How does a binder get a grip on a surface crowded with negative charge? This site, on a four-helix bundle copper-binding protein from Haloarcula, offered helices studded with glutamates and interrupted by a few nonpolar side chains. A nanobody docking there had to deal with both kinds of chemistry side by side.

The target sequence: MSQPLTDAAHLSERERECLELCRHAVEVCEWCADECAGLDGMTECVRHCRDVTDVASLHCKLLARGSAHREALAGLCATVCRQCAEECRQHDHDHCRACAEVLSECAEACESMVK

The starting nanobody: QVQLVESGGGLVQAGGSLRLSCAASGSVRLLKRAGWYRQAPGKERELVAAITTGGSTEYADSVKGRFTISRDNAKNTVYLQMNSLKPEDTAVYYCNFGYTRRLVVTEGSVDYWGKGTPVTVSS

This is the structural model for those sequences.
């Protein structure tokens, strides 16, 4: 009975968790990319972080407005988060290891959104 | 760069209460998880309680009902209210902050640890 308001205006618990993790992923990837500036050999890490910030930011927008495309984008978001986490794990910097941890959490939440 | 300052430990009789606090300063904006661990002589460090910025909590079974974790997000400070203390609670208590929202700290995690505050519970 109240389904349209709940579905359109209010996120499910799973969607809310995913939104919060994606917001966090954006912030951590921006931090990680900034810390990588001035370090040799970090170009790929920065490129992956930028992809995550773009895709996760869009995912947050689609979740917030209940877009019909939010599940498809969740799939891409999980993919870019996992790829960035794998790249970050190749580097022994605290910001890279922290970023990889946060992105793994985000990827798991995004994967739970995809059937 | 994150610095942690713990306070509130000390000597207390069994059945008594203590309140620990731990304030984080520095580059704290991205920290999401906070918690308390303890280490008794000859034992491994163990989780006591953890809390996220969103308020989710976890407690060790041995302290459920007696200890309460809370946090003040604006001050980046985490608290542990310890009631009904037992001699078995005697340990050095360490605060911890981390970047993930999951409450489990895994090997290799990037976390910050306090220097520890001793708590002694006498009979």
């Amino acid at each position: 009975m109240s389904q349209p308001l709940t579905d359109a205006a209010h996120l499910s618990e799973r969607e809310r968790e995913c939104l919060e993790l994606c917001r966090h992923a954006v912030e951590v990837c921006e931090w990680c990319a900034d810390e990588c500036a001035g370090l040799d050999g970090m170009t790929e890490c920065v490129r992956h972080c930028r992809d995550v910030t773009d895709v996760a930011s869009l995912h947050c927008k689609l979740l917030a407005r209940g877009s019909a495309h939010r599940e498809a984008l969740a799939g891409l978001c999980a993919t870019v988060c996992r790829q960035c986490a794998e790249e970050c794990r190749q580097h022994d910097h605290d910001h890279c290891r922290a970023c990889a941890e946060v992105l793994s959490e985000c990827a798991e939440a995004c994967e739970s959104m995809v059937k | 760069q994150v610095q942690l300052v713990e306070s509130g430990g000390g000597l207390v009789q069994a059945g008594g209460s203590l309140r620990l606090s731990c304030a984080a300063s520095g580059s704290v904006r991205l920290l999401k998880r906070a918690g308390w661990y303890r280490q008794a002589p000859g034992k491994e460090r163990e989780l006591v309680a953890a809390i996220t910025t969103g308020g989710s909590t976890e407690y060790a079974d041995s302290v459920k009902g007696r200890f309460t974790i809370s946090r003040d997000n604006a001050k980046n400070t985490v608290y542990l209210q310890m009631n009904s203390l037992k001699p078995e609670d005697t340990a050095v208590y360490y605060c911890n902050f981390g970047y993930t929202r999951r409450l489990v700290v895994t090997e290799g995690s990037v976390d910050y640890w306090g220097k520890g505050t001793p708590v002694t519970v006498s009979s």

Residues are numbered sequentially along each chain, not by an antibody scheme. All structures and binding outcomes here were computed, not measured. Each mutant was built from, and compared with, the best design up to that point, called the parent sequence.

The first mutant combined K32N and V110K. In the binder's CDR1, Lys32 had rested on the target's His24, while Val110 in CDR3 lay against target Asp94, Arg97 and Ala98. The pair yielded a binder predicted to grip far less firmly, with no reliable pose. Lysine may have been a poor substitute for compact, nonpolar valine, but the two edits could not be separated.

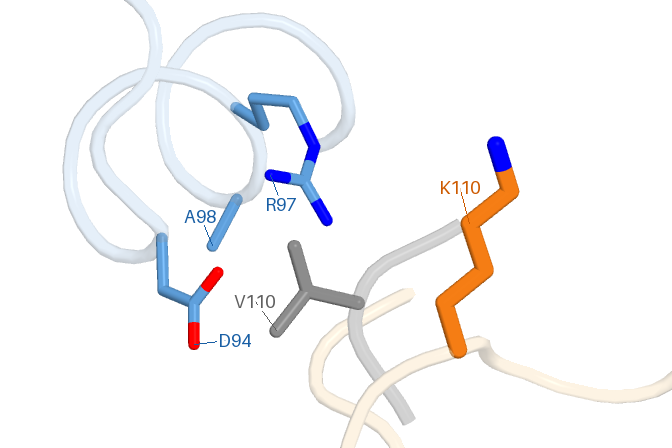
V110K laid onto the parent's pose near Asp94, Arg97 and Ala98, with the old side chain gray, the new one orange and target residues blue. Throughout, dashed lines are the polar contacts of just the one model drawn; some don't hold up in repeat predictions, and the text doesn't count them.

R101L replaced a CDR3 arginine that formed salt bridges with target Glu17 and Glu20 and leaned on Glu20 and Leu21. This form was predicted to grip more tightly and became the parent sequence. Leucine gave up the bridges but kept the packing and a backbone hydrogen bond to target Glu105. Covering Leu21 with a nonpolar side chain was probably worth more than ion pairs competing with water.

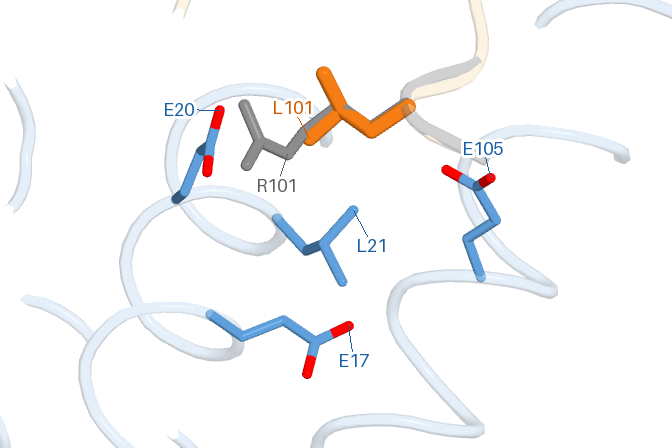
R101L beside target Glu17, Glu20, Leu21 and Glu105.

Y99N and L101D changed that leucine along with CDR3's Tyr99, which lay on target Trp31 and Ala98 and made a backbone hydrogen bond to His24. The modelled hold loosened drastically, and no trustworthy pose emerged. Both edits removed nonpolar surface, and aspartate would also have brought negative charge toward the target's glutamates.

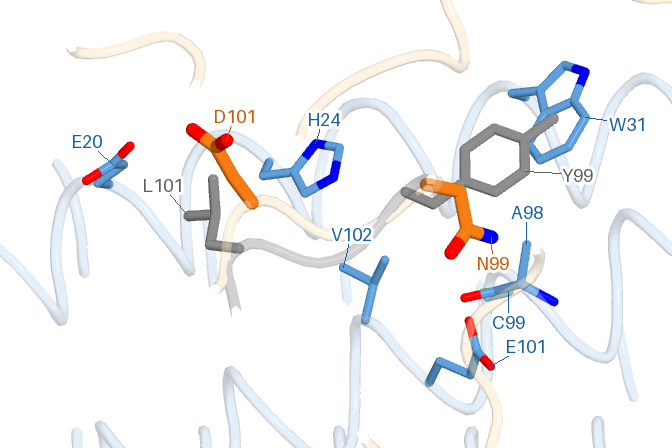
Y99N and L101D laid onto the parent's pose, near target Glu20, His24, Trp31 and Ala98.

Next came T100G and R102K in CDR3. Thr100 had pressed on target Glu101 and Glu105, and Arg102 had bridged to Glu105 and Glu108. The computed verdict was a gain, and both edits were kept. Gly100 only grazed the target, Lys102 retained the Glu108 bridge, and the binder's Arg33 found a new one with Glu101. Binder Ser109 traded its backbone hydrogen bond to Glu101 for a side-chain one. Perhaps the loop settled more comfortably, though neither edit was tested alone.

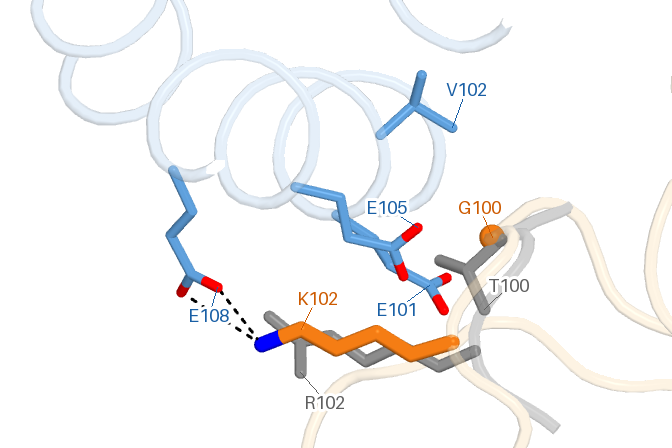
T100G and R102K beside target Glu101, Val102, Glu105 and Glu108.

L30P and L101R altered two leucines, one in CDR1 covering target Glu27, Val28 and Trp31, the other on Glu20 and Leu21. With these swapped in, the nanobody ended up a much weaker predicted binder, lacking a dependable pose. Arginine undid an earlier gain, and proline may have distorted CDR1.

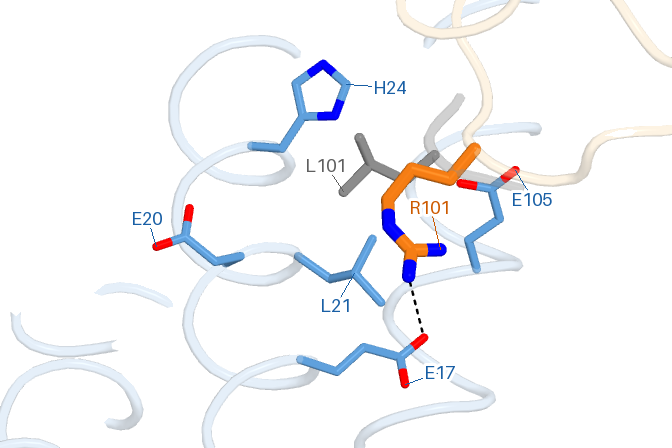
L101R among target Glu17, Glu20, Leu21, His24 and Glu105.

L101S and K102R changed the leucine on target Glu20 and Leu21 and the lysine paired with Glu108. The resulting binder was expected to grip less firmly than the parent sequence. Arg102 reproduced lysine's contacts, whereas Ser101 kept only the backbone bond to Glu105, making the lost packing the likelier cause.

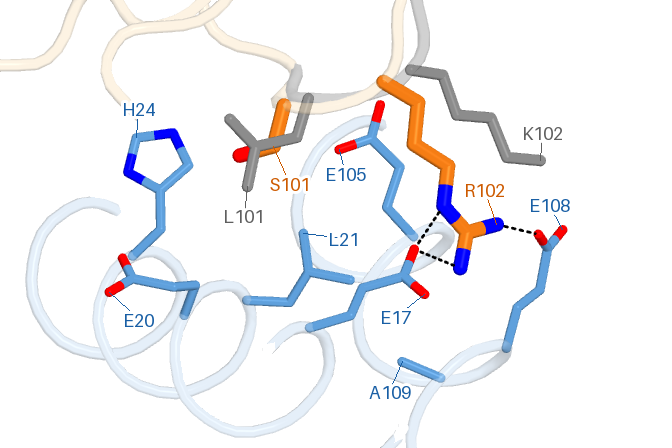
L101S and K102R near target Glu20, Leu21, Glu105 and Glu108.

S109Y replaced the CDR3 serine that hydrogen-bonded to target Glu101. The tyrosine form gripped about as tightly in the prediction, so serine stayed. The ring lay against Glu101 instead, apparently an even trade.

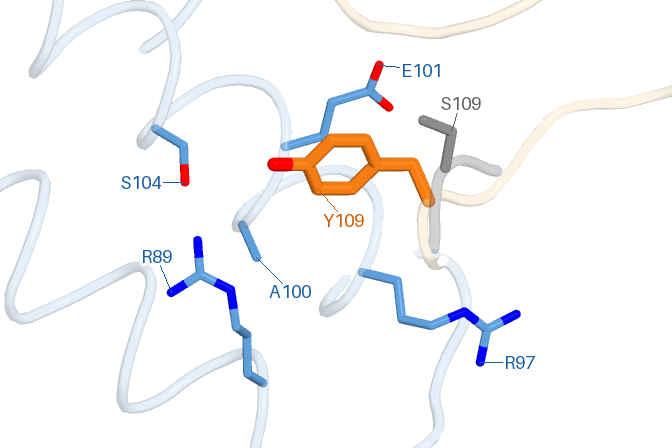
S109Y near target Arg97, Ala100, Glu101 and Ser104.

L30R and G54R brought in two positive charges. Leu30 had covered target Glu27, Val28 and Trp31, and Gly54 in CDR2 had just brushed Glu20. The predicted hold loosened sharply. Arg54 made a salt bridge with Glu20, but Arg30 no longer reached Val28. Placing a charge on that nonpolar patch may have cost more than the bridge returned.

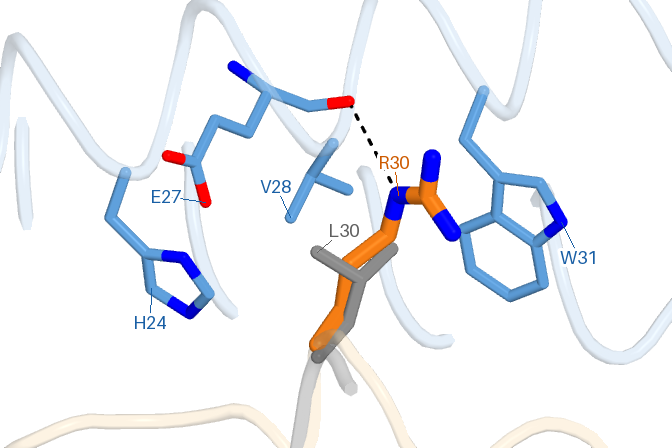
L30R beside target His24, Glu27, Val28 and Trp31.

L30T with L101R revisited the leucines over the target's Val28 and Leu21. The computed result was a heavy loss, with no credible pose. Threonine is shorter and more polar than leucine, so the binder probably weakened two nonpolar contacts at once.

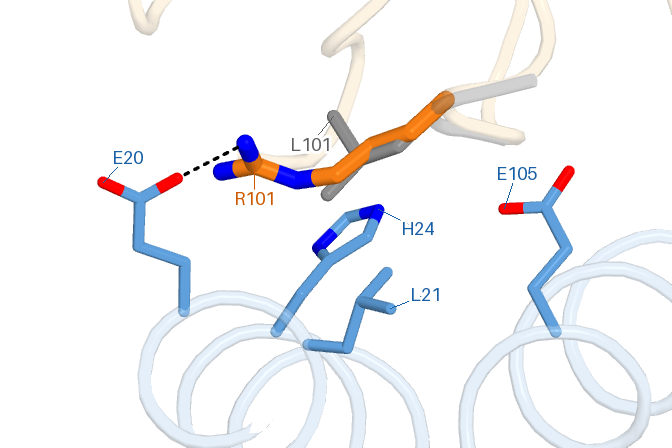
L101R near target Glu20, Leu21, His24 and Glu105.

K32R exchanged the lysine resting on target His24 for another positive residue. The mutant was predicted to bind much like the parent sequence and was not adopted. Arginine added a hydrogen bond to His24 and a salt bridge with Glu27, but such polar contacts may do little more than replace bonds to water.

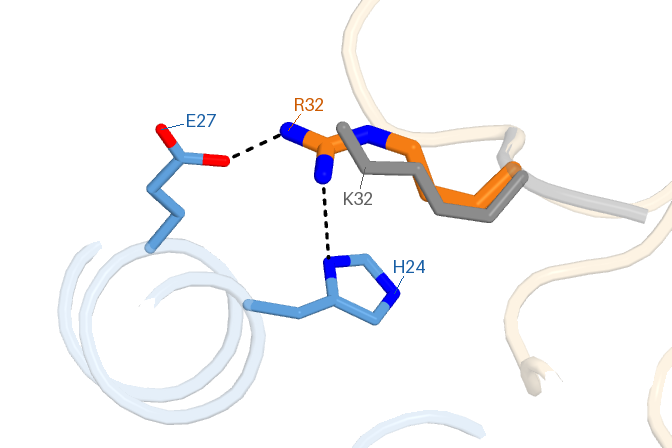
K32R beside target His24 and Glu27.

Y99T, on its own, removed the ring lying against target Trp31 and Ala98. It gave a binder with a far weaker modelled grip and no reliable pose. Like asparagine earlier, threonine was presumably too small to fill the ring's place.

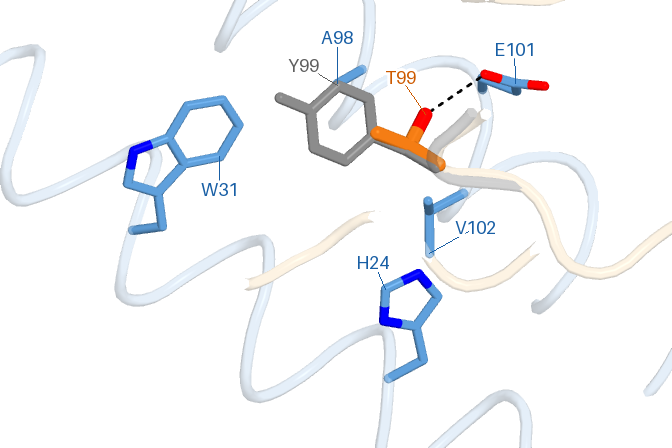
Y99T near target His24, Trp31, Ala98 and Val102.

L30P returned alongside V110L. Leu30 had sat on target Glu27, Val28 and Trp31, and Val110 on Asp94, Arg97 and Ala98. This form was predicted to grip much less tightly. Leu110 kept valine's partners and added a backbone bond to Glu101, but Pro30 merely skimmed His24, while the binder's Val28 and Arg29 moved onto Trp31. That rearranged CDR1 made proline the stronger suspect.

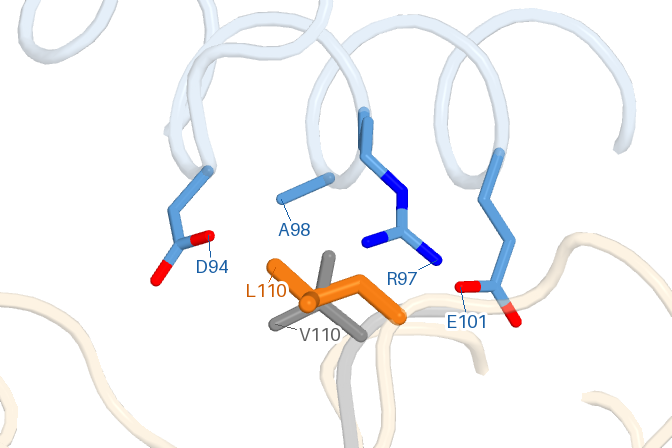
V110L beside target Asp94, Arg97, Ala98 and Glu101.

G54F and S56R enlarged two CDR2 residues, a glycine that grazed target Glu20 and a serine with no lasting contact. The modelled hold tightened, and both were carried forward. Phe54 lay against Glu20, and Arg56 bridged to Glu17 and Glu20. Elsewhere, binder Lys32 paired with Glu27 and Leu101 reached His24. Together the edits seemed to recruit an idle loop, supplying charge to these glutamates without giving up Leu101.

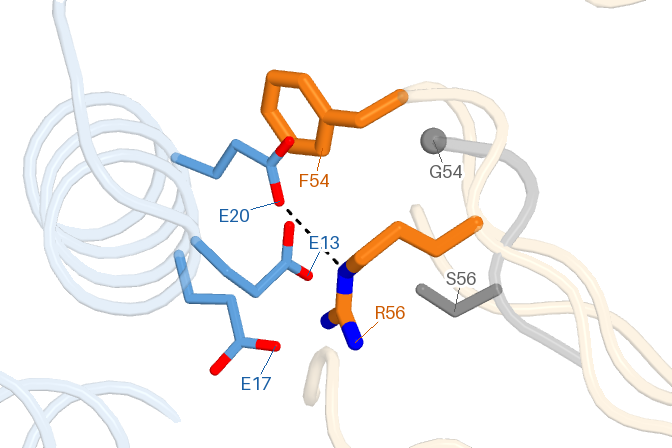
G54F and S56R beside target Glu13, Glu17 and Glu20.

K32Y and R56Y put tyrosines in place of the lysine on target His24 and Glu27 and the arginine paired with Glu17 and Glu20. The prediction was a severe loss, and no convincing pose remained. Neutral rings could not have preserved the salt bridges, though either edit might have done most of the damage.

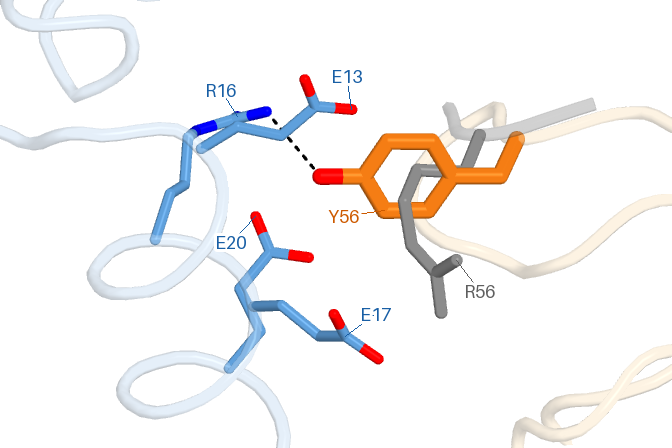
R56Y near target Glu13, Arg16, Glu17 and Glu20.

L30M was paired with D111G. Leu30 covered target Glu27, Val28 and Trp31, while Asp111 in CDR3 sat near the like-charged target Glu101. The nanobody ended up a stronger predicted binder and became the parent sequence. Met30 kept leucine's partners, Gly111 made no steady contact, and binder Ser109 lost its hydrogen bond to Glu101. Relief of repulsion, a better fit from flexible methionine, or both could explain the gain.

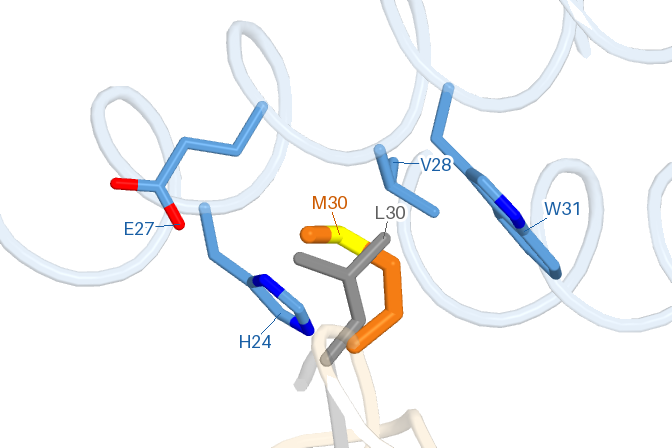
L30M beside target His24, Glu27, Val28 and Trp31.

G100I and L101I changed a glycine that scarcely met target Glu101, Val102 and Glu105, and the leucine on Glu20, Leu21 and His24. They produced a binder expected to grip far less firmly. Ile100 packed against Glu101 and Val102, but Ile101 lost Glu20. Adjacent side chains branching close to the backbone may have strained the loop.

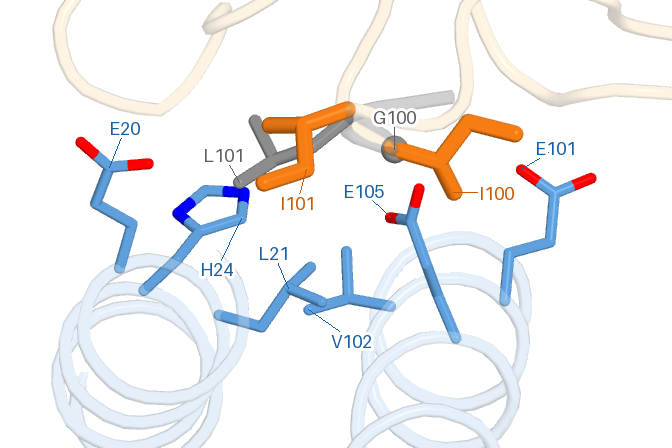
G100I and L101I near target Glu20, Leu21, His24, Glu101 and Val102.

R56Q came with K102R. In the current parent sequence, Arg56 bridged to target Glu13 and Glu20, and Lys102 to Glu108. This form held on much less tightly in the model. Arg102 again matched lysine's contacts, but Gln56 made no lasting ones, pointing to the missing CDR2 charge as the probable cause.

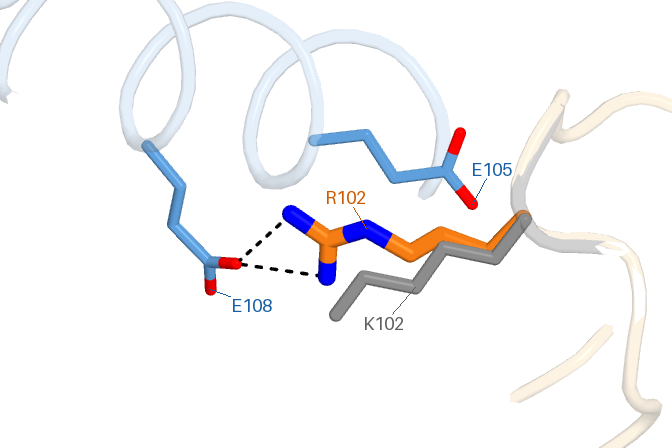
K102R beside target Glu105 and Glu108.

Y112N replaced a CDR3 tyrosine that only brushed target Asp94. The predicted hold loosened greatly. Asn112 made no steady contact, and the interface shifted: binder Gln1 and Ser27 bonded to Asp94, while the Lys32 bridge to Glu27, the Phe54 contact with Glu20 and the Arg56 bridge to Glu13 disappeared. Tyrosine's own slight contact could not explain this, so it may have supported the loop's shape.

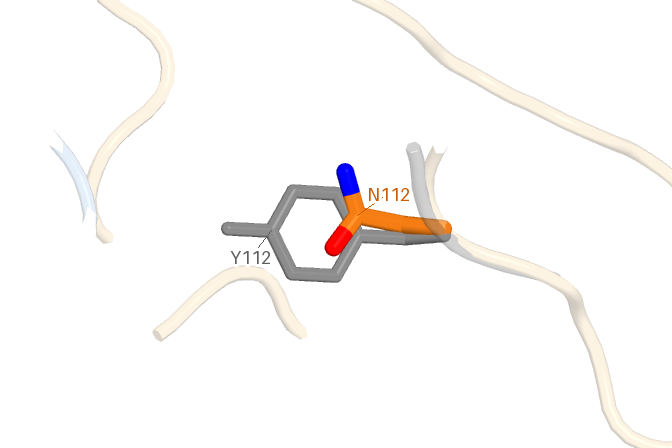
Y112N, with the parent binder laid onto the mutant's pose and no target residue close enough to draw.

M30G stripped away the side chain covering target Glu27, Val28 and Trp31. The computed outcome was a large loss. Gly30 barely reached His24, and the binder's Arg29 moved onto Trp31. This single edit supported what the paired ones had suggested, that position 30 needed a sizeable nonpolar side chain.

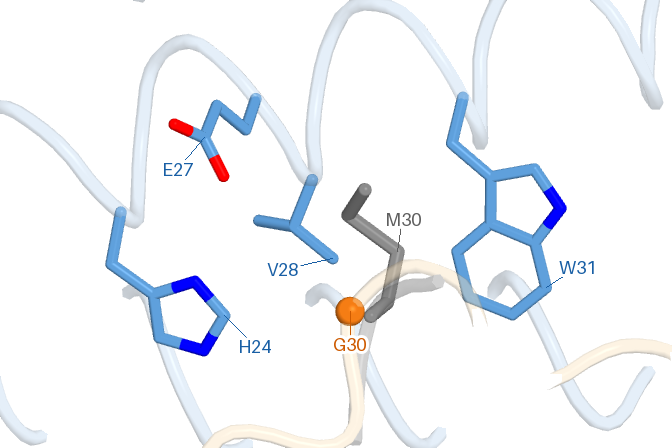
M30G near target His24, Glu27, Val28 and Trp31.

The best design overall carried L30M, G54F, S56R, T100G, R101L, R102K and D111G. It had a confidently modelled interface and was predicted to bind far better than the starting nanobody.

Its sequence: QVQLVESGGGLVQAGGSLRLSCAASGSVRMLKRAGWYRQAPGKERELVAAITTFGRTEYADSVKGRFTISRDNAKNTVYLQMNSLKPEDTAVYYCNFGYGLKLVVTEGSVGYWGKGTPVTVSS

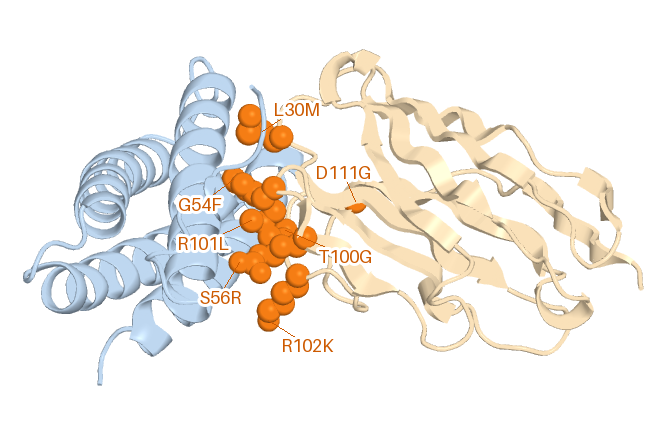
The final complex, with the target pale blue, the binder pale orange and side chains that differ from the start as orange spheres.

For all this target's acidity, the predictions favored covering its nonpolar patches. That meant methionine or leucine at binder position 30 over Val28 and Trp31, tyrosine at 99 against Trp31 and Ala98, and leucine at 101 over Leu21. Val110 on Ala98 and Phe54 on Glu20 added packing, though neither was tested alone. Positive charge was favored around those anchors, with binder Arg56 reaching target Glu13 and Glu20, lysine or arginine at 32 reaching Glu27, Arg33 reaching Glu101 and Lys102 reaching Glu108.

The models also favored keeping Tyr112 and, on the evidence of paired edits, glycines at 100 and 111. They argued against small or charged replacements for the nonpolar anchors, proline at 30, branched bulk at 100 and 101 together, and acidic side chains facing the target's glutamates. An extra salt bridge was no guarantee of better predicted binding, especially when it came at the expense of a nonpolar fit.